Researcher: The target is a bacterial protein containing a Nudix hydrolase domain. Its site combines a helical stretch near the N terminus, several strands, and loops rich in proline and other nonpolar residues. The design is a 74-residue minibinder.

Target sequence: MNDPRRYEAWSKHHTEFGETALIPAATVVVLRDGDAGLEVLMLRKNSKIVFGGMWVFPGGRVDSEDEIIDDKGDLDELATASKAAVRESAEEADISIDPNSLVWFSHWVPPPIVPKRFSTFFFATKVLEGERGNVVIDHGEITDHAWMQPSVALQRRDDAEIELAPPTWMTLTLLSSFSSVQDALDDLDKMDPIFYRTHMAKNNEGTVAMWEGDAGYEANDPDISGARHRLTMLDNKYFFEQTSD

Starting binder: MGLMPAKEDNLTMDELFPDDYRKNMYELLKKLSKEEQKELFDFLIDFMKNFGYSDKQKELFKKFFEDLMKEVDS

This is the structural model for those sequences.
Amino acid sequence: MNDPRRYEAWSKHHTEFGETALIPAATVVVLRDGDAGLEVLMLRKNSKIVFGGMWVFPGGRVDSEDEIIDDKGDLDELATASKAAVRESAEEADISIDPNSLVWFSHWVPPPIVPKRFSTFFFATKVLEGERGNVVIDHGEITDHAWMQPSVALQRRDDAEIELAPPTWMTLTLLSSFSSVQDALDDLDKMDPIFYRTHMAKNNEGTVAMWEGDAGYEANDPDISGARHRLTMLDNKYFFEQTSD
Amino acid sequence: MGLMPAKEDNLTMDELFPDDYRKNMYELLKKLSKEEQKELFDFLIDFMKNFGYSDKQKELFKKFFEDLMKEVDS
Repeated sequence: MNDPRRYEAWSKHHTEFGETALIPAATVVVLRDGDAGLEVLMLRKNSKIVFGGMWVFPGGRVDSEDEIIDDKGDLDELATASKAAVRESAEEADISIDPNSLVWFSHWVPPPIVPKRFSTFFFATKVLEGERGNVVIDHGEITDHAWMQPSVALQRRDDAEIELAPPTWMTLTLLSSFSSVQDALDDLDKMDPIFYRTHMAKNNEGTVAMWEGDAGYEANDPDISGARHRLTMLDNKYFFEQTSD
Repeated sequence: MGLMPAKEDNLTMDELFPDDYRKNMYELLKKLSKEEQKELFDFLIDFMKNFGYSDKQKELFKKFFEDLMKEVDS
């Protein structure tokens, strides 16, 4: 009677839901080598309700001023997103970024059923030498900043001191494996960007975000046995799983 | 900015839920039982909570969804 998998009825119709239009956006992970290791620039969103706040990377929607058109008259999406990342870093944190230094390492797309679908390029870059400690926030939409070691940010979230959305949490988790900025950028540059086109479902373990490679991804059914590529969310805890099969 | 840029926190109802989204949601809700509609509502609220939507955005979604359910019932 009380089956945690009752979501299956409406999830059967998810493929018939029309797709909400994608809105291009860019996020930039600005890195520096700190005294205790690699650090990432984080910004606190203006939030009156979340104690400790939601912490994010610089970024925002692509604007018409960012558009780069190629020789065929088509939008150059990567160049456009790169320009947006540079503009948003300047606007939110007063940081200058060399657009040619940006490494595109992941791309995040929300489920089709979500009302505003920001299709977000995630770039990484090393802070420019003159900008290393010179962050000035806008005090409007952003209320604070900090350079954090990825592991420290993750621990603060585990301790409920701050909030991190799944893309931010997963990016910090990835970055926590590197000890220097150059090692991080070299590894990210060698990879193809990872596409996170999120499908979400729910089962008795919690809310499950699934990505390509997960056995349940195509059917949007988290209980199908097999390979994993998922984040399970329950009671403010995140459990990430990725297997080769 | 994760999946919802900070500059977007002040969108109006019509900006957050444009006509094509409304139409698609309406057609989906018509196929669902009341119990399934509630499960969908809870699911989208959970998504918004976990993916950094503001409380204002969640309140706008609640009103949007409730109004749409009334329209399906009429």

Modeller: All the structures and outcomes here are computed, not measured. The binder's opening loop runs past target F118 and the charged K45, R61, E88 and E91. Its first helix rests on target F17, I113 and P115, and its second reaches from target W10 toward P167 and M200.

Researcher: With the start as the working design, what about K to F at position 7 and E to D at position 39?

Modeller: Binder K7, in the opening loop, forms salt bridges with target E88 and E91, and E39 in helix 2 lies against target R6. The modelled interaction stays about the same, so neither substitution is kept. In a shifted pose, F7 meets target F118 and D39 only grazes R6. Nonpolar contact may offset the lost bridges.

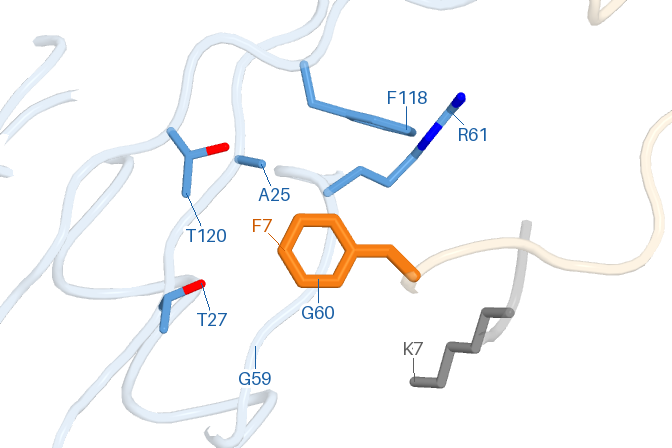
K to F at position 7 near target R61 and F118, with the old binder overlaid on the new pose, the old side chain gray, the new orange and target residues blue. Only one of the repeated predictions is pictured each time, with dashes for its possible hydrogen bonds; the text counts only contacts that most of the models share.

Researcher: And K to Y at position 7 with Y to T at position 21?

Modeller: Besides K7, this replaces a helix 1 tyrosine that touches target F17, T20, I113 and P115 and hydrogen-bonds to the I113 backbone. The pair is predicted to weaken binding greatly and is dropped. The pose moves, leaving Y7 and T21 with only glancing contacts. Since the previous mutant tolerates a ring at position 7, losing Y21 is the likelier cause.

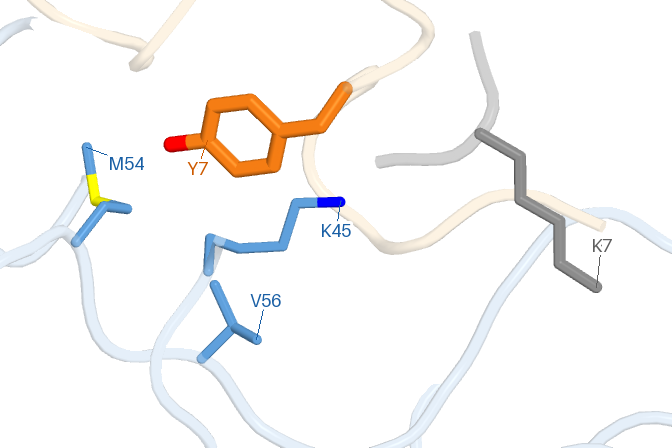
K to Y at position 7 near target K45, M54 and V56, with the old binder overlaid on the new pose.

Researcher: What of Y to V at position 21 with L to I at position 28?

Modeller: Binder Y21 bridges those same residues, while L28, along the same helix, touches target H13 and F17. The modelled interaction gets weaker, and the working design stands. V21 keeps only target P115, and I28 meets target I113. Valine probably cannot replace tyrosine's reach and hydrogen bond, although position 28 may contribute.

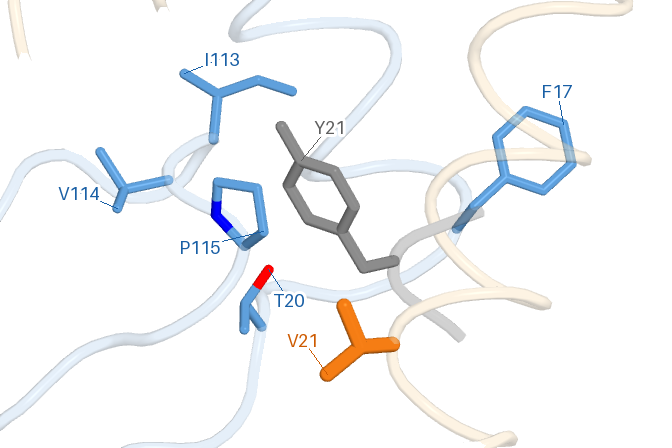
Y to V at position 21, with target F17, T20, I113 and P115.

Researcher: How does F to Q at position 43 fare?

Modeller: This helix 2 ring sits against target W10, M200 and A201. Predicted binding hardly changes, and F43 stays. Glutamine merely brushes those residues, suggesting that the ring's contacts add little.

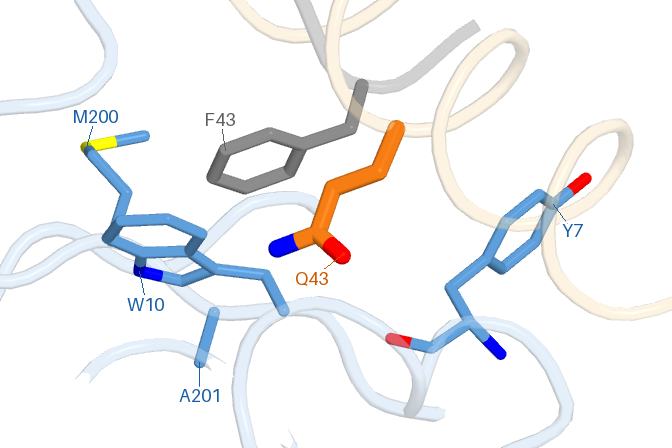
F to Q at position 43, with target Y7, W10, M200 and A201.

Researcher: And L to Y at position 16?

Modeller: Binder L16, in the opening loop, skims target P115 and K116. The mutant is level with the working design and is set aside. Tyrosine settles against K116, and helix 1 gains contacts while the loop loses some with target K45, perhaps an even exchange.

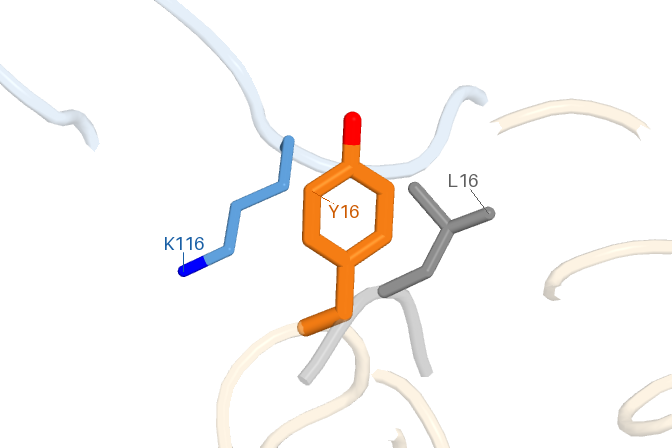
L to Y at position 16, beside target K116.

Researcher: What about K to D at position 7 with E to W at position 8?

Modeller: Binder K7 pairs with target E88 and E91, and binder E8 pairs with target R61 and touches F118. The modelled interaction is about as strong as before, so both originals remain. W8 spreads over target A25, G60, K116 and F118, while D7 lies near the like-charged target D63. Added packing may balance poorer electrostatics.

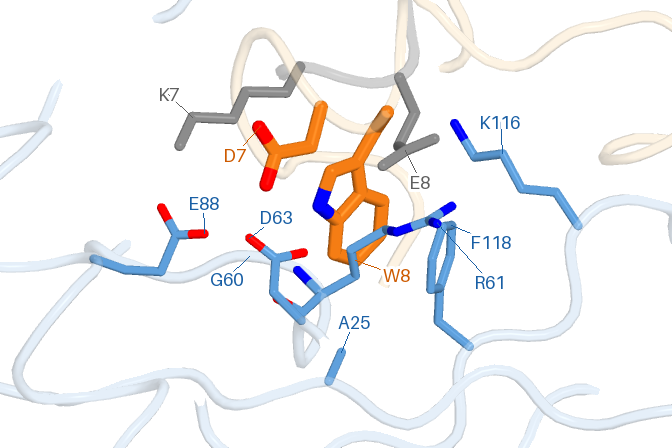
E to W at position 8 and K to D at position 7, with target R61, D63, E88 and F118.

Researcher: And G to Y at position 2?

Modeller: This loop glycine scarcely reaches target V56, T120 and T168. There is no appreciable change in predicted binding, and glycine stays. The ring finds target F118, but binder N50 loses target M233, so the effects may cancel.

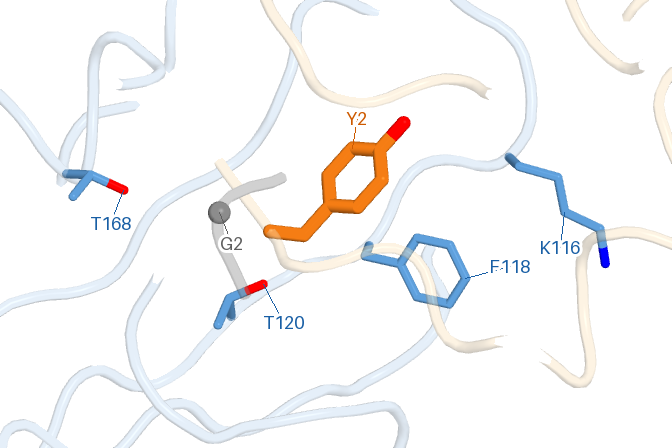
G to Y at position 2, with target F118, T120 and T168.

Researcher: What does N to F at position 50 do?

Modeller: Binder N50, late in helix 2, rests on target M233 alone. The modelled interaction gets stronger, and this mutant becomes the working design. F50 contacts target W108, P166, P167, M200, A209, W211 and M233. These form a hydrophobic pocket, which a large nonpolar ring probably fills much better than a small polar amide.

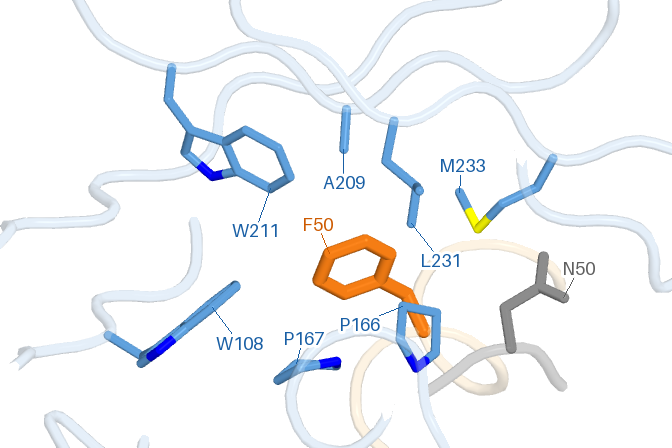
N to F at position 50, with target W108, P166, P167, W211 and M233.

Researcher: From there, L to M at position 40 with F to S at position 50?

Modeller: Binder L40, in helix 2, now touches target W10, and F50 occupies the pocket. This combination is predicted to weaken binding and is not kept. M40 reaches target W10 and I113, but S50 retains only target M233. Emptying the pocket is the likely cost, consistent with the single substitution at position 50.

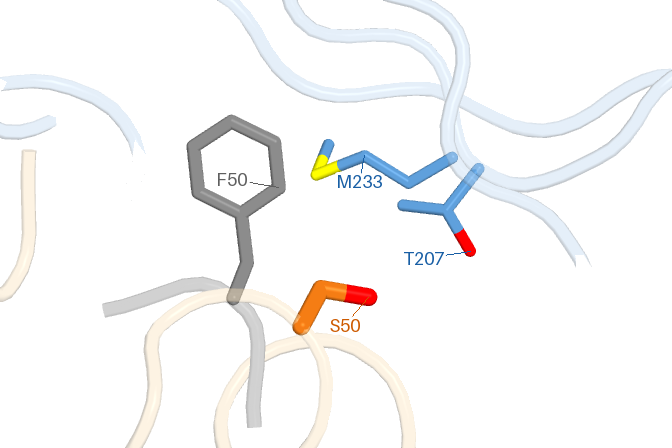
F to S at position 50 near target T207 and M233, with the old binder overlaid on the new pose.

Researcher: How about E to V at position 39 with L to E at position 40?

Modeller: Binder E39 now just grazes target R6, while L40 leans on target W10. Predicted binding holds steady, and the working design is unchanged. V39 touches W10, and E40 hydrogen-bonds to target W10 and H14. Those rings carry nitrogen donors, which may let them accommodate a carboxylate.

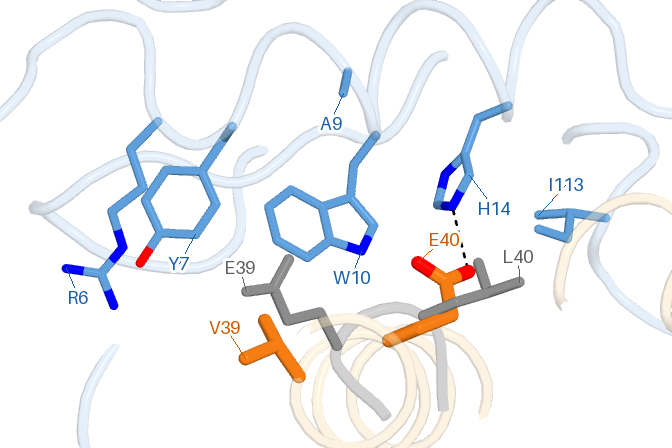
L to E at position 40 and E to V at position 39, with target R6, W10 and H14.

Researcher: And F to D at position 43?

Modeller: Here binder F43 touches target W10, M200, A201 and K202. The modelled interaction is much the same, so the substitution is left out. Aspartate forms a salt bridge with K202, which could make up for whatever the ring provides.

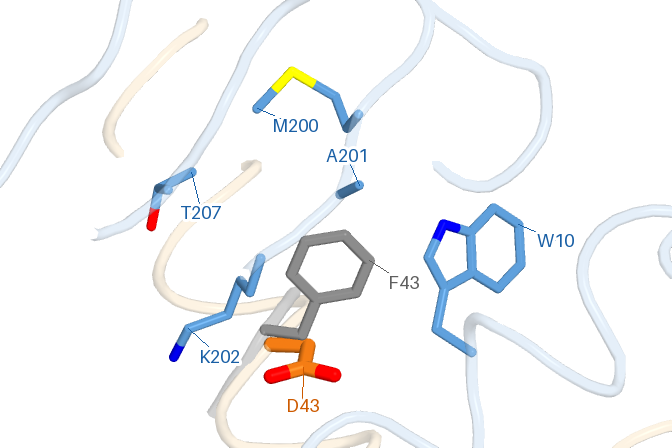
F to D at position 43, with target W10, M200 and K202.

Researcher: What about E to D at position 8?

Modeller: Binder E8 bridges to target R61 and lies on F118. The substitution is neutral for predicted binding and is not adopted. Aspartate preserves both contacts, so the shorter acid apparently reaches far enough.

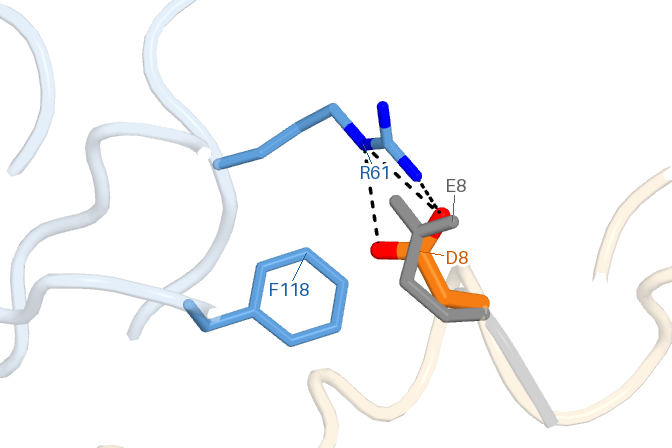
E to D at position 8, with target R61 and F118.

Researcher: And A to W at position 6 with N to T at position 24?

Modeller: Binder A6, in the opening loop, sits against target K45. N24, in helix 1, touches target F17 and G18 and hydrogen-bonds to the G18 backbone. The modelled interaction gets far weaker, and both are discarded. The pose shifts, W6 finds no stable partner, and neighbouring loop residues lose contacts. T24 touches target E16 and F17 without that hydrogen bond. Tryptophan's bulk may dislodge the loop, but the two effects cannot be separated.

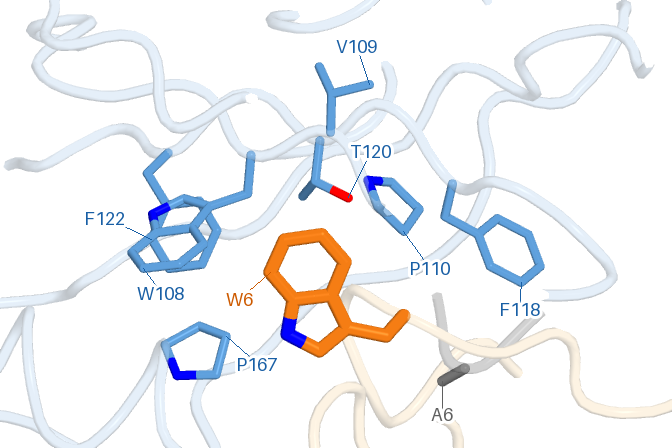
A to W at position 6, with target W108, F118 and P167 and the old binder overlaid on the new pose.

Researcher: How does L to F at position 32 compare?

Modeller: Binder L32, in the loop after helix 1, touches target H13. The two designs have similar predicted binding, so leucine remains. Phenylalanine adds target A9, presumably too little extra surface to matter.

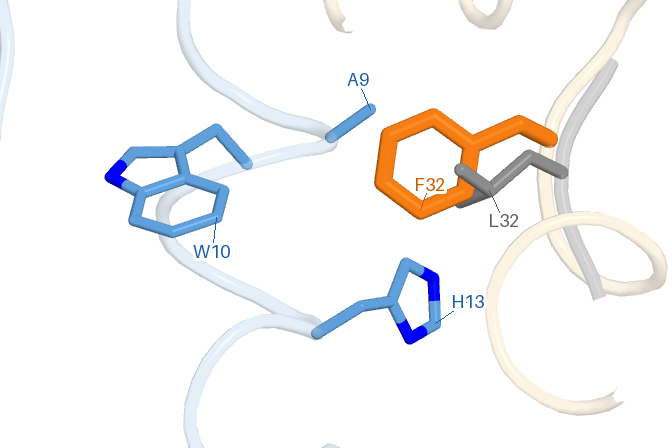
L to F at position 32, with target A9, W10 and H13.

Researcher: What of L to F at position 40 with L to T at position 44?

Modeller: Both are in helix 2, with L40 on target W10 and L44 on target I113. Together they are predicted to strengthen binding, and both enter the working design. F40 lies across target A9, W10, H13 and H14, while T44 keeps I113. Broader ring packing on that target helix is a plausible reason, although neither substitution appears alone.

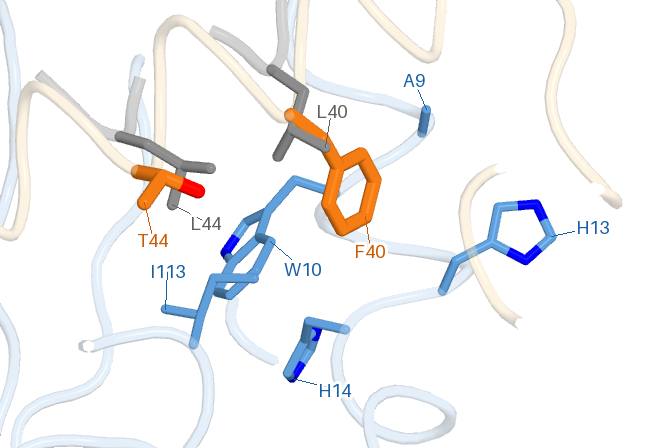
L to F at position 40 and L to T at position 44, with target W10, H13, H14 and I113.

Researcher: And G to L at position 52 with Y to I at position 53?

Modeller: In the loop after helix 2, G52 brushes target K45, M54 and A165. Y53 rests on target V114 and P115 and hydrogen-bonds to the backbone of P115 and K116. The modelled interaction gets weaker, so the pair is rejected. L52 has no lasting contact, and I53 hardly reaches target I49. The cost may come from losing tyrosine's contacts, glycine's flexibility, or both.

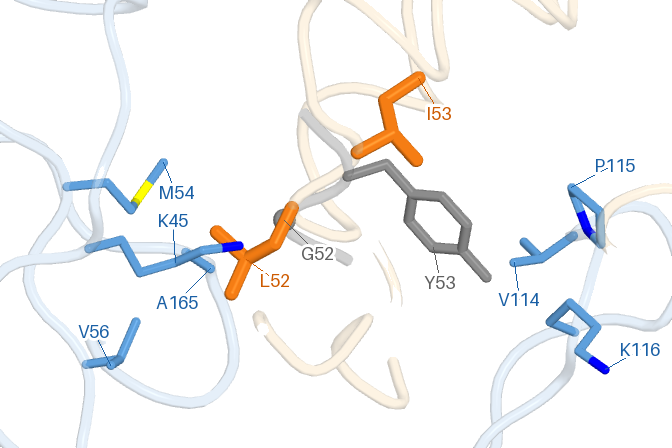
Y to I at position 53 and G to L at position 52, with target K45, V114, P115 and K116.

Researcher: What about F to E at position 43?

Modeller: Binder F43 now contacts target Y7, W10, A201 and K202. Predicted binding is essentially unmoved, and phenylalanine is retained. Glutamate touches target W10 and I113 and hydrogen-bonds to H14. With glutamine and aspartate also tolerated, this mixed polar and nonpolar patch seems not to need a ring.

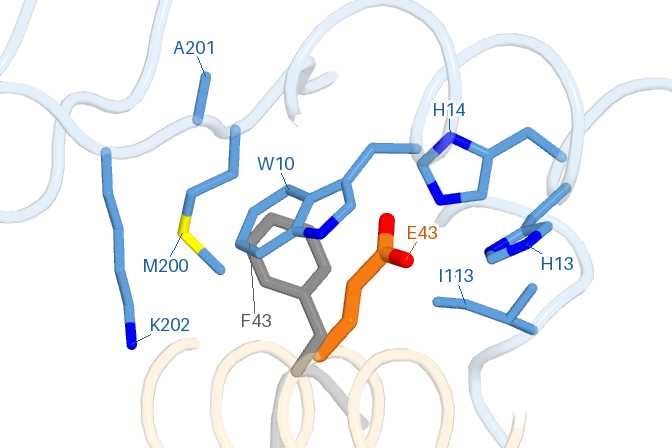
F to E at position 43, with target W10, H14, I113 and K202.

Researcher: And K to A at position 49?

Modeller: Binder K49, in helix 2, has only a faint contact with target P166. The modelled interaction stays level, and lysine is kept. Alanine makes no consistent contact, so this side chain probably contributes little to the interface.

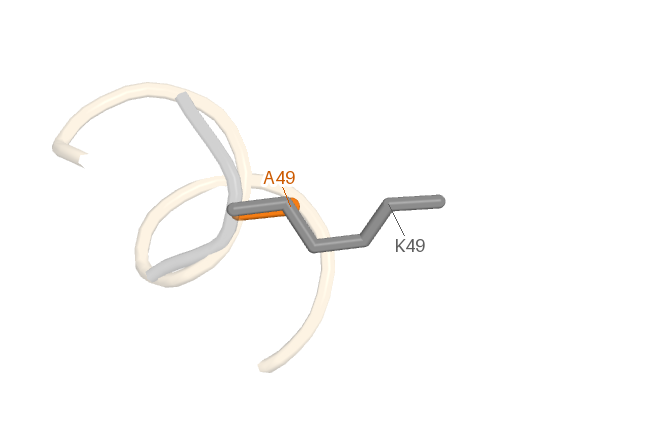
K to A at position 49, with no target residue near enough to draw.

Researcher: Which design is best overall, and what does this target want from a binder?

Modeller: The best carries N to F at position 50, L to F at position 40 and L to T at position 44. Its modelled interaction is far stronger than that of the start.

Final binder: MGLMPAKEDNLTMDELFPDDYRKNMYELLKKLSKEEQKEFFDFTIDFMKFFGYSDKQKELFKKFFEDLMKEVDS

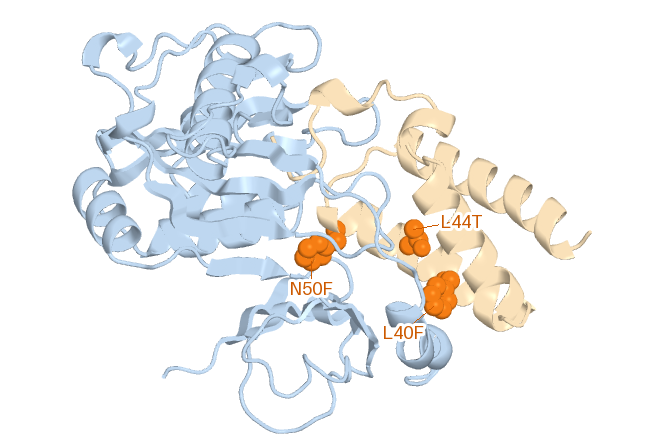
The final complex, with the target pale blue, the binder pale orange and side chains that differ from the start as orange spheres.

Modeller: The predictions favor aromatic side chains where the target offers a matching surface. The clearest case is binder F50, in the pocket lined by target W108, P167, M200 and W211, where small polar residues fare worse. They also favor binder F40 against target W10, H13 and H14, in combination with T44. Binder Y21 and Y53 appear worth preserving, since each combines packing with backbone hydrogen bonding along the target loop from I113 to K116, though that evidence comes from paired substitutions.

Bulk alone is not rewarded: new rings at binder positions 2, 16 and 32 add contacts without improving predicted binding. Position 43 accepts polar and acidic residues, and the salt bridges at positions 7 and 8 seem exchangeable for packing. The predictions argue against shrinking binder positions 21 and 50, against tryptophan at 6 combined with threonine at 24, and against replacing G52 and Y53 together with branched aliphatic residues.